Student: What surface does this minibinder cover on the ribonuclease P protein component?

Target: MLSKQFKLDLRSDKNFFYNCKKKHLQEFSVFYKKHTKDGLKIAIIVPKKTVKLATDRNRIKRIFYSVIEKLPEGIKNKNINVVIVVNKADIKEKDLNLIKTIEGSLVEITV

Starting binder: QKKKKKAFKKVIDKLFSKLLEEEGDEDAIALFAMAILAFENGDDKEVIKYLRSLSKVVPGDLSKYIEELLEILNQ

This is the structural model for those sequences.
């Protein structure tokens, strides 16, 4: 479970997807929008159509949460709202290239 | 095609507001987000695919907004 301090509530921004910046990668898509306070907020969506088993969806969410929680404090303190939509079912916890891609994407959008 | 983009964006705003009011399913939010991404990329086939999938998971009163979006794409 992602720590509450990082959990995004989309009800706070009814125009989020209309005005956000977007990055489309093979493994996931990133929708992001800068905010004025409260640091980094993230929602990870693993669609049922992409990943059919609930246990797999939860495992994939935990991979993203683990990367986010290990980010440097300078990144975690950036005021940005992020939605990640997962595009692939084949996501593994020991895939170092995937981990690097998640980290790199989150660092890049906070610059 | 500026008129088409404007019309699409107006209906998109209405649909998203309604999705949030009904505490929209995560899957509905994802389909909505991917439809917008496809529309910005000019990929009308993908937009139609995501919108039709979205219509299967939203309440019936939201279907009218999705049909309006599909009609705009067909212009």
């Amino acid at each position: 479970m992602l720590s509450k301090q990082f959990k995004l509530d989309l009800r706070s921004d009814k125009n989020f997807f209309y005005n956000c910046k977007k990055k489309h990668l093979q493994e996931f898509s990133v929708f992001y929008k800068k905010h004025t306070k409260d640091g980094l907020k993230i929602a990870i969506i693993v669609p049922k159509k992409t990943v059919k088993l609930a246990t797999d969806r939860n495992r994939i969410k935990r991979i993203f949460y683990s990367v986010i929680e290990k980010l440097p404090e300078g990144i975690k303190n950036k005021n940005i709202n992020v939605v990640i939509v997962v595009n692939k079912a084949d996501i593994k916890e020991k895939d170092l290239n995937l981990i690097k891609t998640i980290e790199g994407s989150l660092v890049e959008i906070t610059v | 095609q500026k008129k088409k983009k404007k019309a699409f964006k107006k209906v998109i705003d209405k649909l998203f507001s309604k999705l949030l009011e009904e505490e929209g399913d995560e899957d509905a939010i994802a389909l909505f987000a991917m439809a917008i991404l496809a529309f910005e990329n000019g990929d009308d086939k993908e937009v139609i695919k995501y919108l039709r999938s979205l219509s299967k998971v939203v309440p019936g009163d939201l279907s009218k907004y999705i049909e309006e979006l599909l009609e705009i794409l067909n212009q």

Tutor: It covers hydrophobic strands and loops bordered by lysines, mainly using helices 1 and 2. Every structure here is predicted, and every outcome is inferred from those models rather than measured.

Student: With the start as our baseline, what about E40D/V47S? Binder E40, on helix 2, salt-bridges target K22; V47, on helix 3, has no steady contact.

Tutor: This design ranks better and becomes the baseline. The shorter aspartate keeps the bridge and S47 stays off the target, so the contacts don't explain the gain.

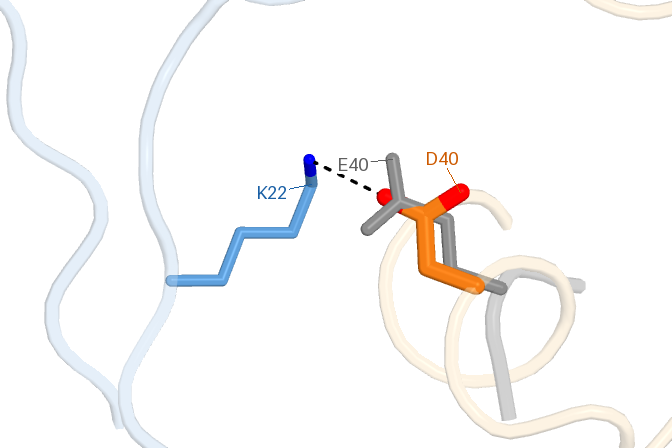
E40D is shown beside target K22, with the old side chain gray, the new orange and the target blue. These views use one predicted model apiece and draw its polar contacts as dashes; only those that persist from model to model count as bonds in the text.

Student: And L20I/N41R? On helix 1, L20 rests against target L10, R11 and K14; N41 has no steady partner.

Tutor: The ranking holds level, so the baseline stays. I20 keeps target L10 and R11, while R41 grazes target H24. A similarly sized hydrophobe seems tolerated.

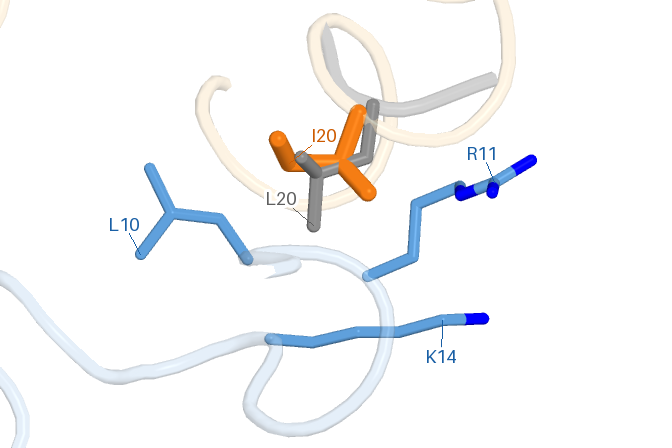
L20I appears with target L10, R11 and K14.

Student: What about K10D/D13N/S17H on helix 1? Only D13 reaches the target, brushing N15.

Tutor: The modelled interface improves, and all three carry forward. N13 hydrogen-bonds to target N15, H17 lies against target K14, and D10 skims target Y18. Any of these could contribute.

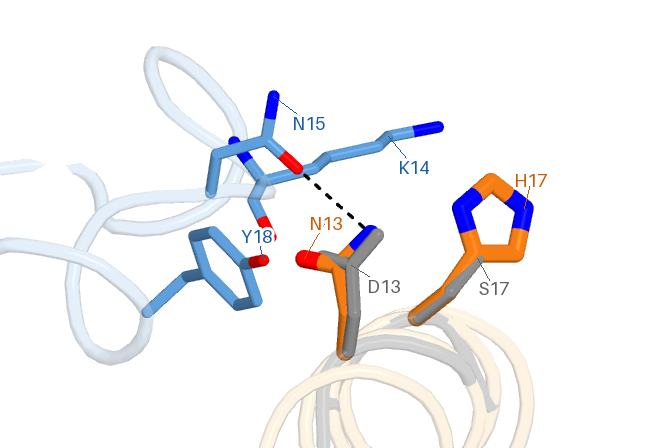
D13N/S17H appears with target K14, N15 and Y18.

Student: D10K/E26K/L37A? D10 skims target Y18. On helix 2, E26 salt-bridges target K61, and L37 covers target K22, H24 and F31.

Tutor: It ranks far worse. K10 still skims Y18, but K26 puts positive charge near K61, A37 reaches only H24, and binder M34 loses F31. Repulsion and lost packing probably combine.

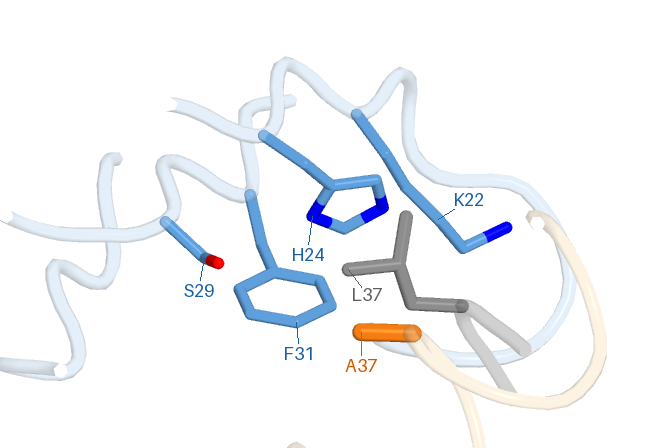
L37A appears with target K22, H24, S29 and F31.

Student: N13Q/L20A/D40W? The old residues hold target N15, the L10, R11 and K14 patch, and K22, respectively.

Tutor: The modelled interaction gets weaker. Q13 preserves the hydrogen bond, but A20 reaches only R11, and W40 meets K22 without a salt bridge. Either loss could matter.

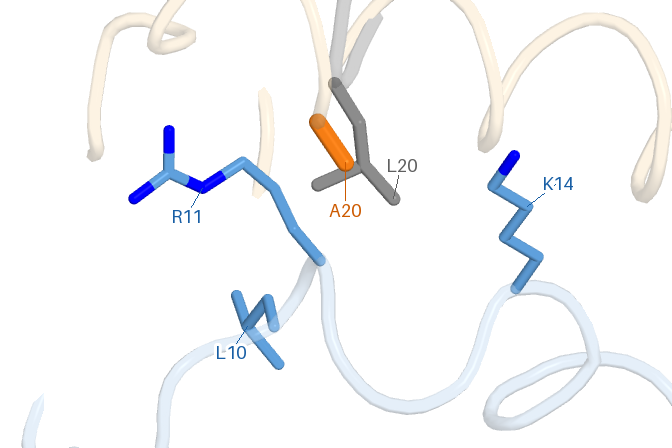
L20A is drawn with target L10, R11 and K14.

Student: How about L20Q/E26L/L37F? L20 covers that patch, E26 pairs with target K61, and L37 spans target K22, H24 and F31.

Tutor: It is predicted to bind far worse. Q20 touches R11 and hydrogen-bonds to target L10's backbone, L26 meets target I45, and F37 keeps leucine's partners. Losing the bridge and the packing around L10 may outweigh these contacts.

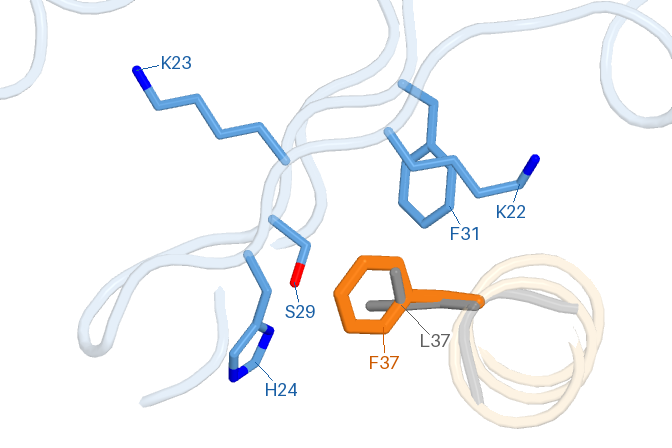
L37F appears with target K22, K23, H24, S29 and F31.

Student: F32M/M34E, on helix 2? F32 leans on target F17, and M34 on target F31 and V85.

Tutor: Predicted binding is about the same; the baseline stands. M32 retains F17, while E34 keeps V85 and trades F31 for a hydrogen bond to target S29. Gains elsewhere, including binder D10 bonding to target Y18, may compensate.

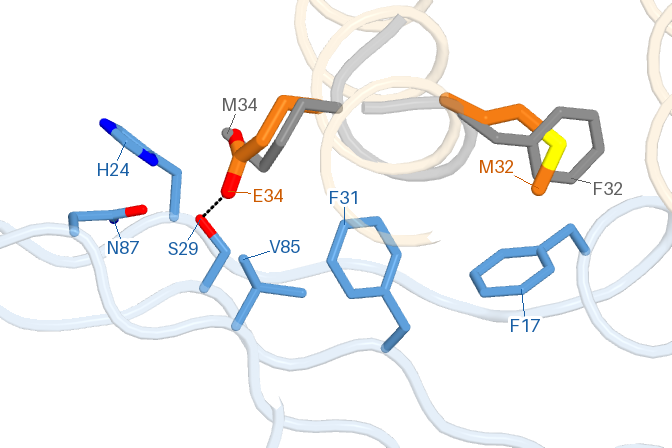
F32M/M34E appears with target F17, S29, F31 and V85.

Student: F16M/H17G/F32Y? Binder F16 nestles among target L10, K14 and F17; H17 touches K14, and F32 touches F17.

Tutor: The modelled interface deteriorates. Y32 keeps F17, but M16 loses L10 and G17 loses contact. Reduced packing is a likely cause, and glycine may also loosen helix 1.

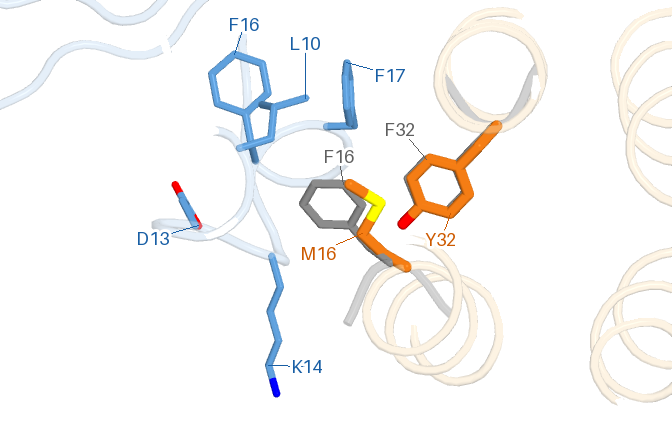
F16M/F32Y is drawn near target L10, K14 and F17.

Student: And K9R/F32E? K9, on helix 1, lies along target Y18, and F32 against target F17.

Tutor: This ranks worse. R9 retains Y18, whereas E32 has no steady contact. A carboxylate is probably a poor partner for F17's ring.

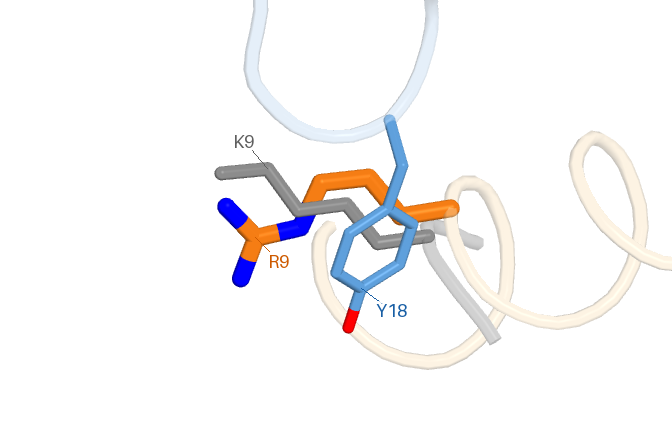
K9R is shown beside target Y18.

Student: F16W/F32I/D40E? Both binder phenylalanines meet target F17, and D40 bridges to target K22.

Tutor: It is predicted to bind worse. W16 keeps target L10 and F17 and hydrogen-bonds to K14's backbone, and E40 keeps the bridge. However, I32 loses contact and binder N13 loses its hydrogen bond, suggesting the new shapes fit less well.

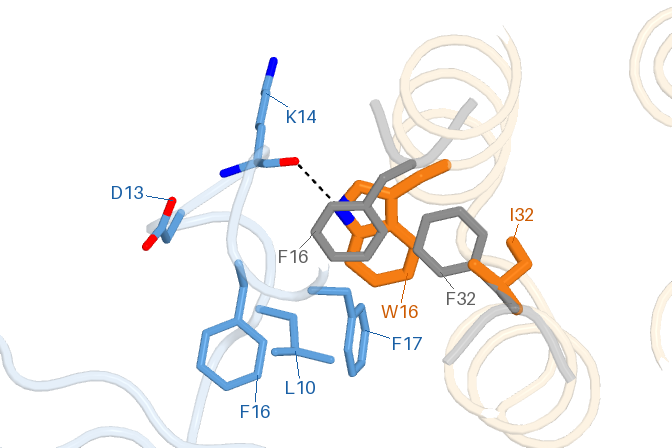
F16W/F32I appears near target L10, K14 and F17.

Student: What of H17D/I29D? H17 touches target K14; I29, on helix 2, sits against target F17 and I45.

Tutor: The modelled interaction gets much weaker. D17 only brushes K14, and D29 hardly reaches target L10 and I45. Putting charge among hydrophobic residues is plausibly costly, though neither substitution is isolated.

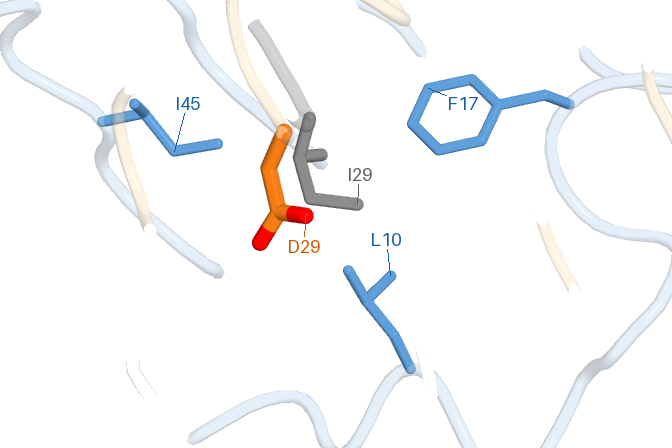
I29D is drawn with target L10, F17 and I45.

Student: L20I/L37A? L20 covers target L10, R11 and K14; L37 covers target K22, H24 and F31.

Tutor: The design ranks worse. I20 loses K14 and A37 loses K22. Since an earlier design tolerates L20I, alanine's shorter reach is the likelier cause.

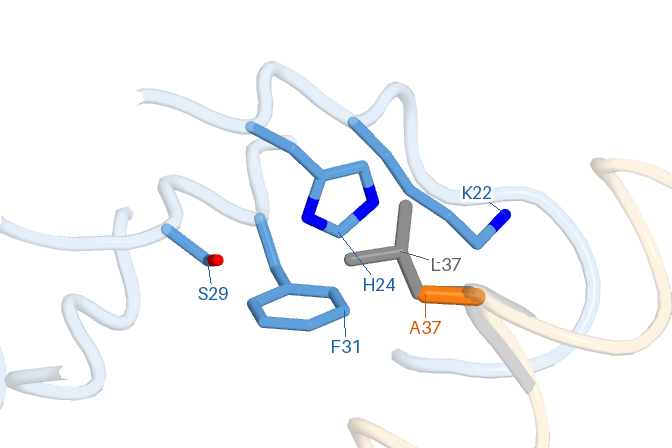
L37A is drawn with target K22, H24, S29 and F31.

Student: K9I/L20P? K9 contacts target Y18, and L20 its usual patch.

Tutor: The modelled interface deteriorates sharply. I9 keeps Y18, but P20 offers only a backbone hydrogen bond to target R11, and binder N13's bond disappears. Besides sacrificing packing, proline probably distorts helix 1.

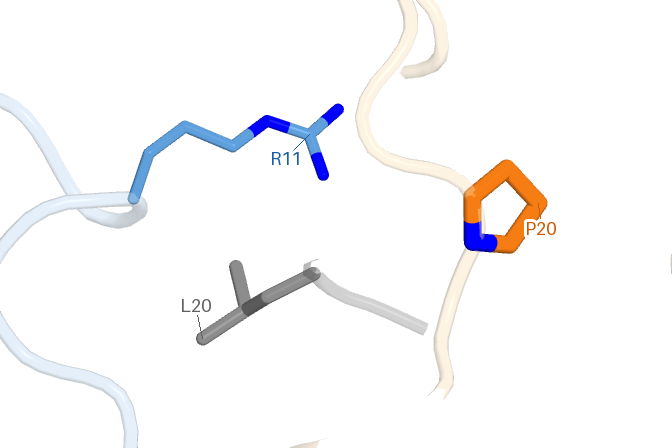
L20P appears beside target R11, with the old binder overlaid on the new pose.

Student: F16M/I36Q? Binder F16 touches target L10, K14 and F17; I36, on helix 2, touches target F17 and K22.

Tutor: The modelled interaction gets weaker. Q36 keeps its partners and hydrogen-bonds to F17's backbone, but M16 retains only F17, and binder L20 loses target R11. Methionine may fill the space less well than a ring.

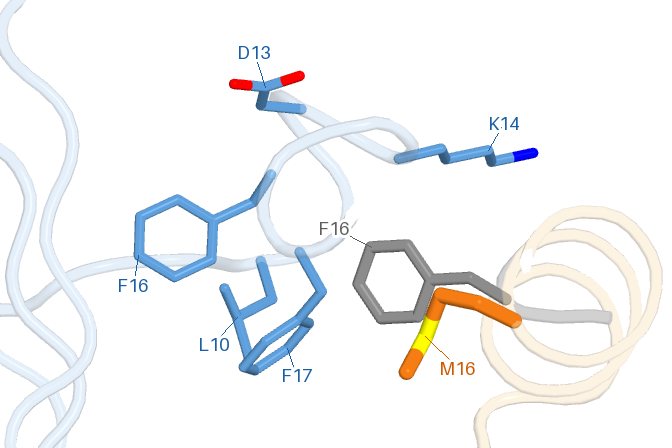
F16M is shown near target L10, K14 and F17.

Student: E26D/D27M/D40N, all on helix 2? E26 and D40 bridge to target K61 and K22; D27 hydrogen-bonds to target K48's backbone.

Tutor: It ranks far worse, and the binder's placement is too uncertain to read contacts. Removing two acids and shortening another might undermine pairing with this basic surface.

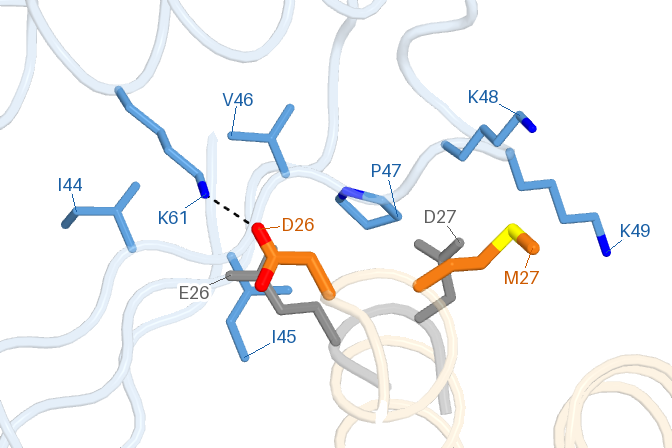
E26D/D27M is drawn with target I45, K48, K49 and K61.

Student: D10Y/F16L? D10 skims target Y18, while binder F16 meets target L10, K14 and F17.

Tutor: This is predicted to bind worse. Y10 has no steady contact, L16 reaches only F17, and binder L20 loses target R11. Again, the ring's breadth seems useful.

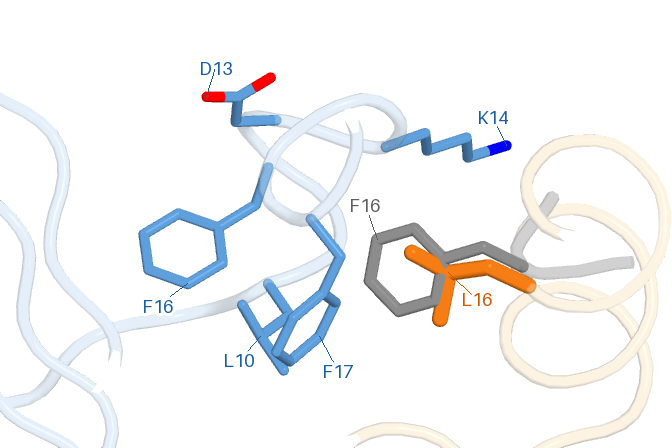
F16L appears near target L10, K14 and F17.

Student: L20I/S53D? L20 covers its patch, and S53, on helix 3, grazes target K49.

Tutor: The ranking is essentially unchanged, and we keep the baseline. I20 holds target R11 and K14 but loses L10, while D53 salt-bridges K49. The effects may be small or may cancel.

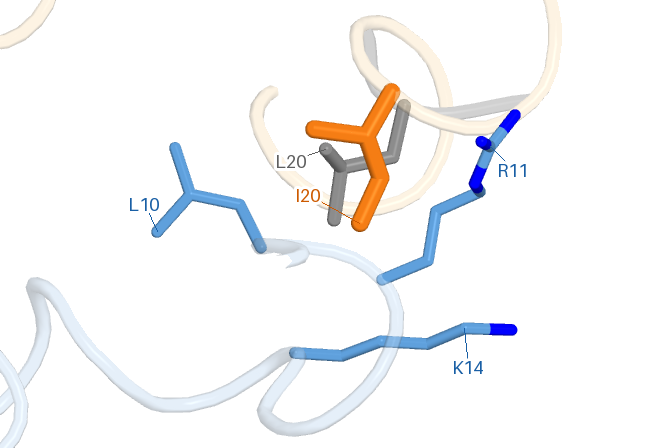
L20I is shown with target L10, R11 and K14.

Student: L31D/V57L? Neither L31, on helix 2, nor V57, on helix 3, steadily touches the target.

Tutor: The modelled interaction gets stronger, making this the baseline. D31 salt-bridges target K49, while L57 stays off the interface. The bridge is the apparent explanation, but V57L could contribute.

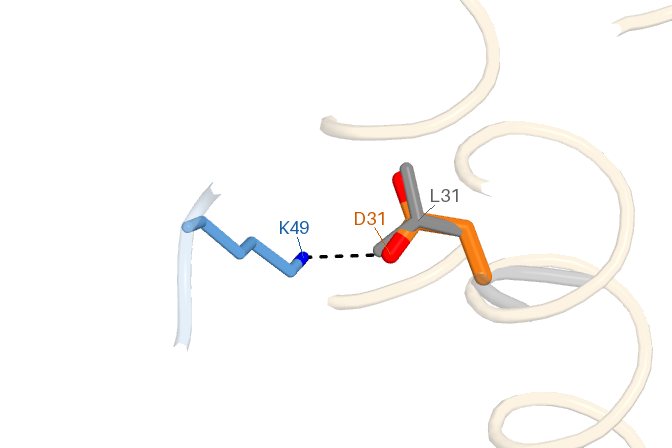
L31D is shown beside target K49.

Student: Which design is best overall?

Tutor: That last one, which ranks far better than the start and has a confidently predicted interface. It carries K10D/D13N/S17H/L31D/E40D/V47S/V57L.

Final binder: QKKKKKAFKDVINKLFHKLLEEEGDEDAIADFAMAILAFDNGDDKESIKYLRSLSKLVPGDLSKYIEELLEILNQ

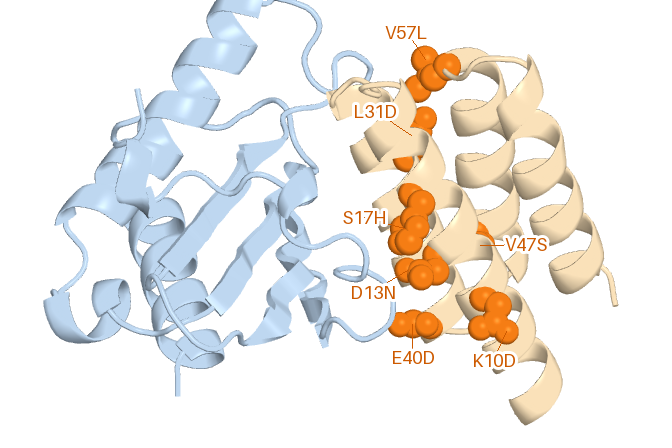
The final complex shows the target in pale blue and the binder in pale orange, with substituted side chains as orange spheres.

Student: So what does this target want from a binder?

Tutor: The predictions favor a hydrophobic center. Keep binder F16 and leucine or isoleucine at 20 near target L10 and K14, I29 against target I45, phenylalanine or methionine at 32 against target F17, and L37 over target K22, H24 and F31.

Around it, they favor acids at binder 26, 27, 31 and 40, facing target K61, K48, K49 and K22, with N13 and H17 engaging target N15 and K14. They disfavor shrinking the central side chains, placing acids at 29 or 32, removing the outer acids, and putting proline or glycine in helix 1. Because the substitutions come in groups, each preference remains an inference.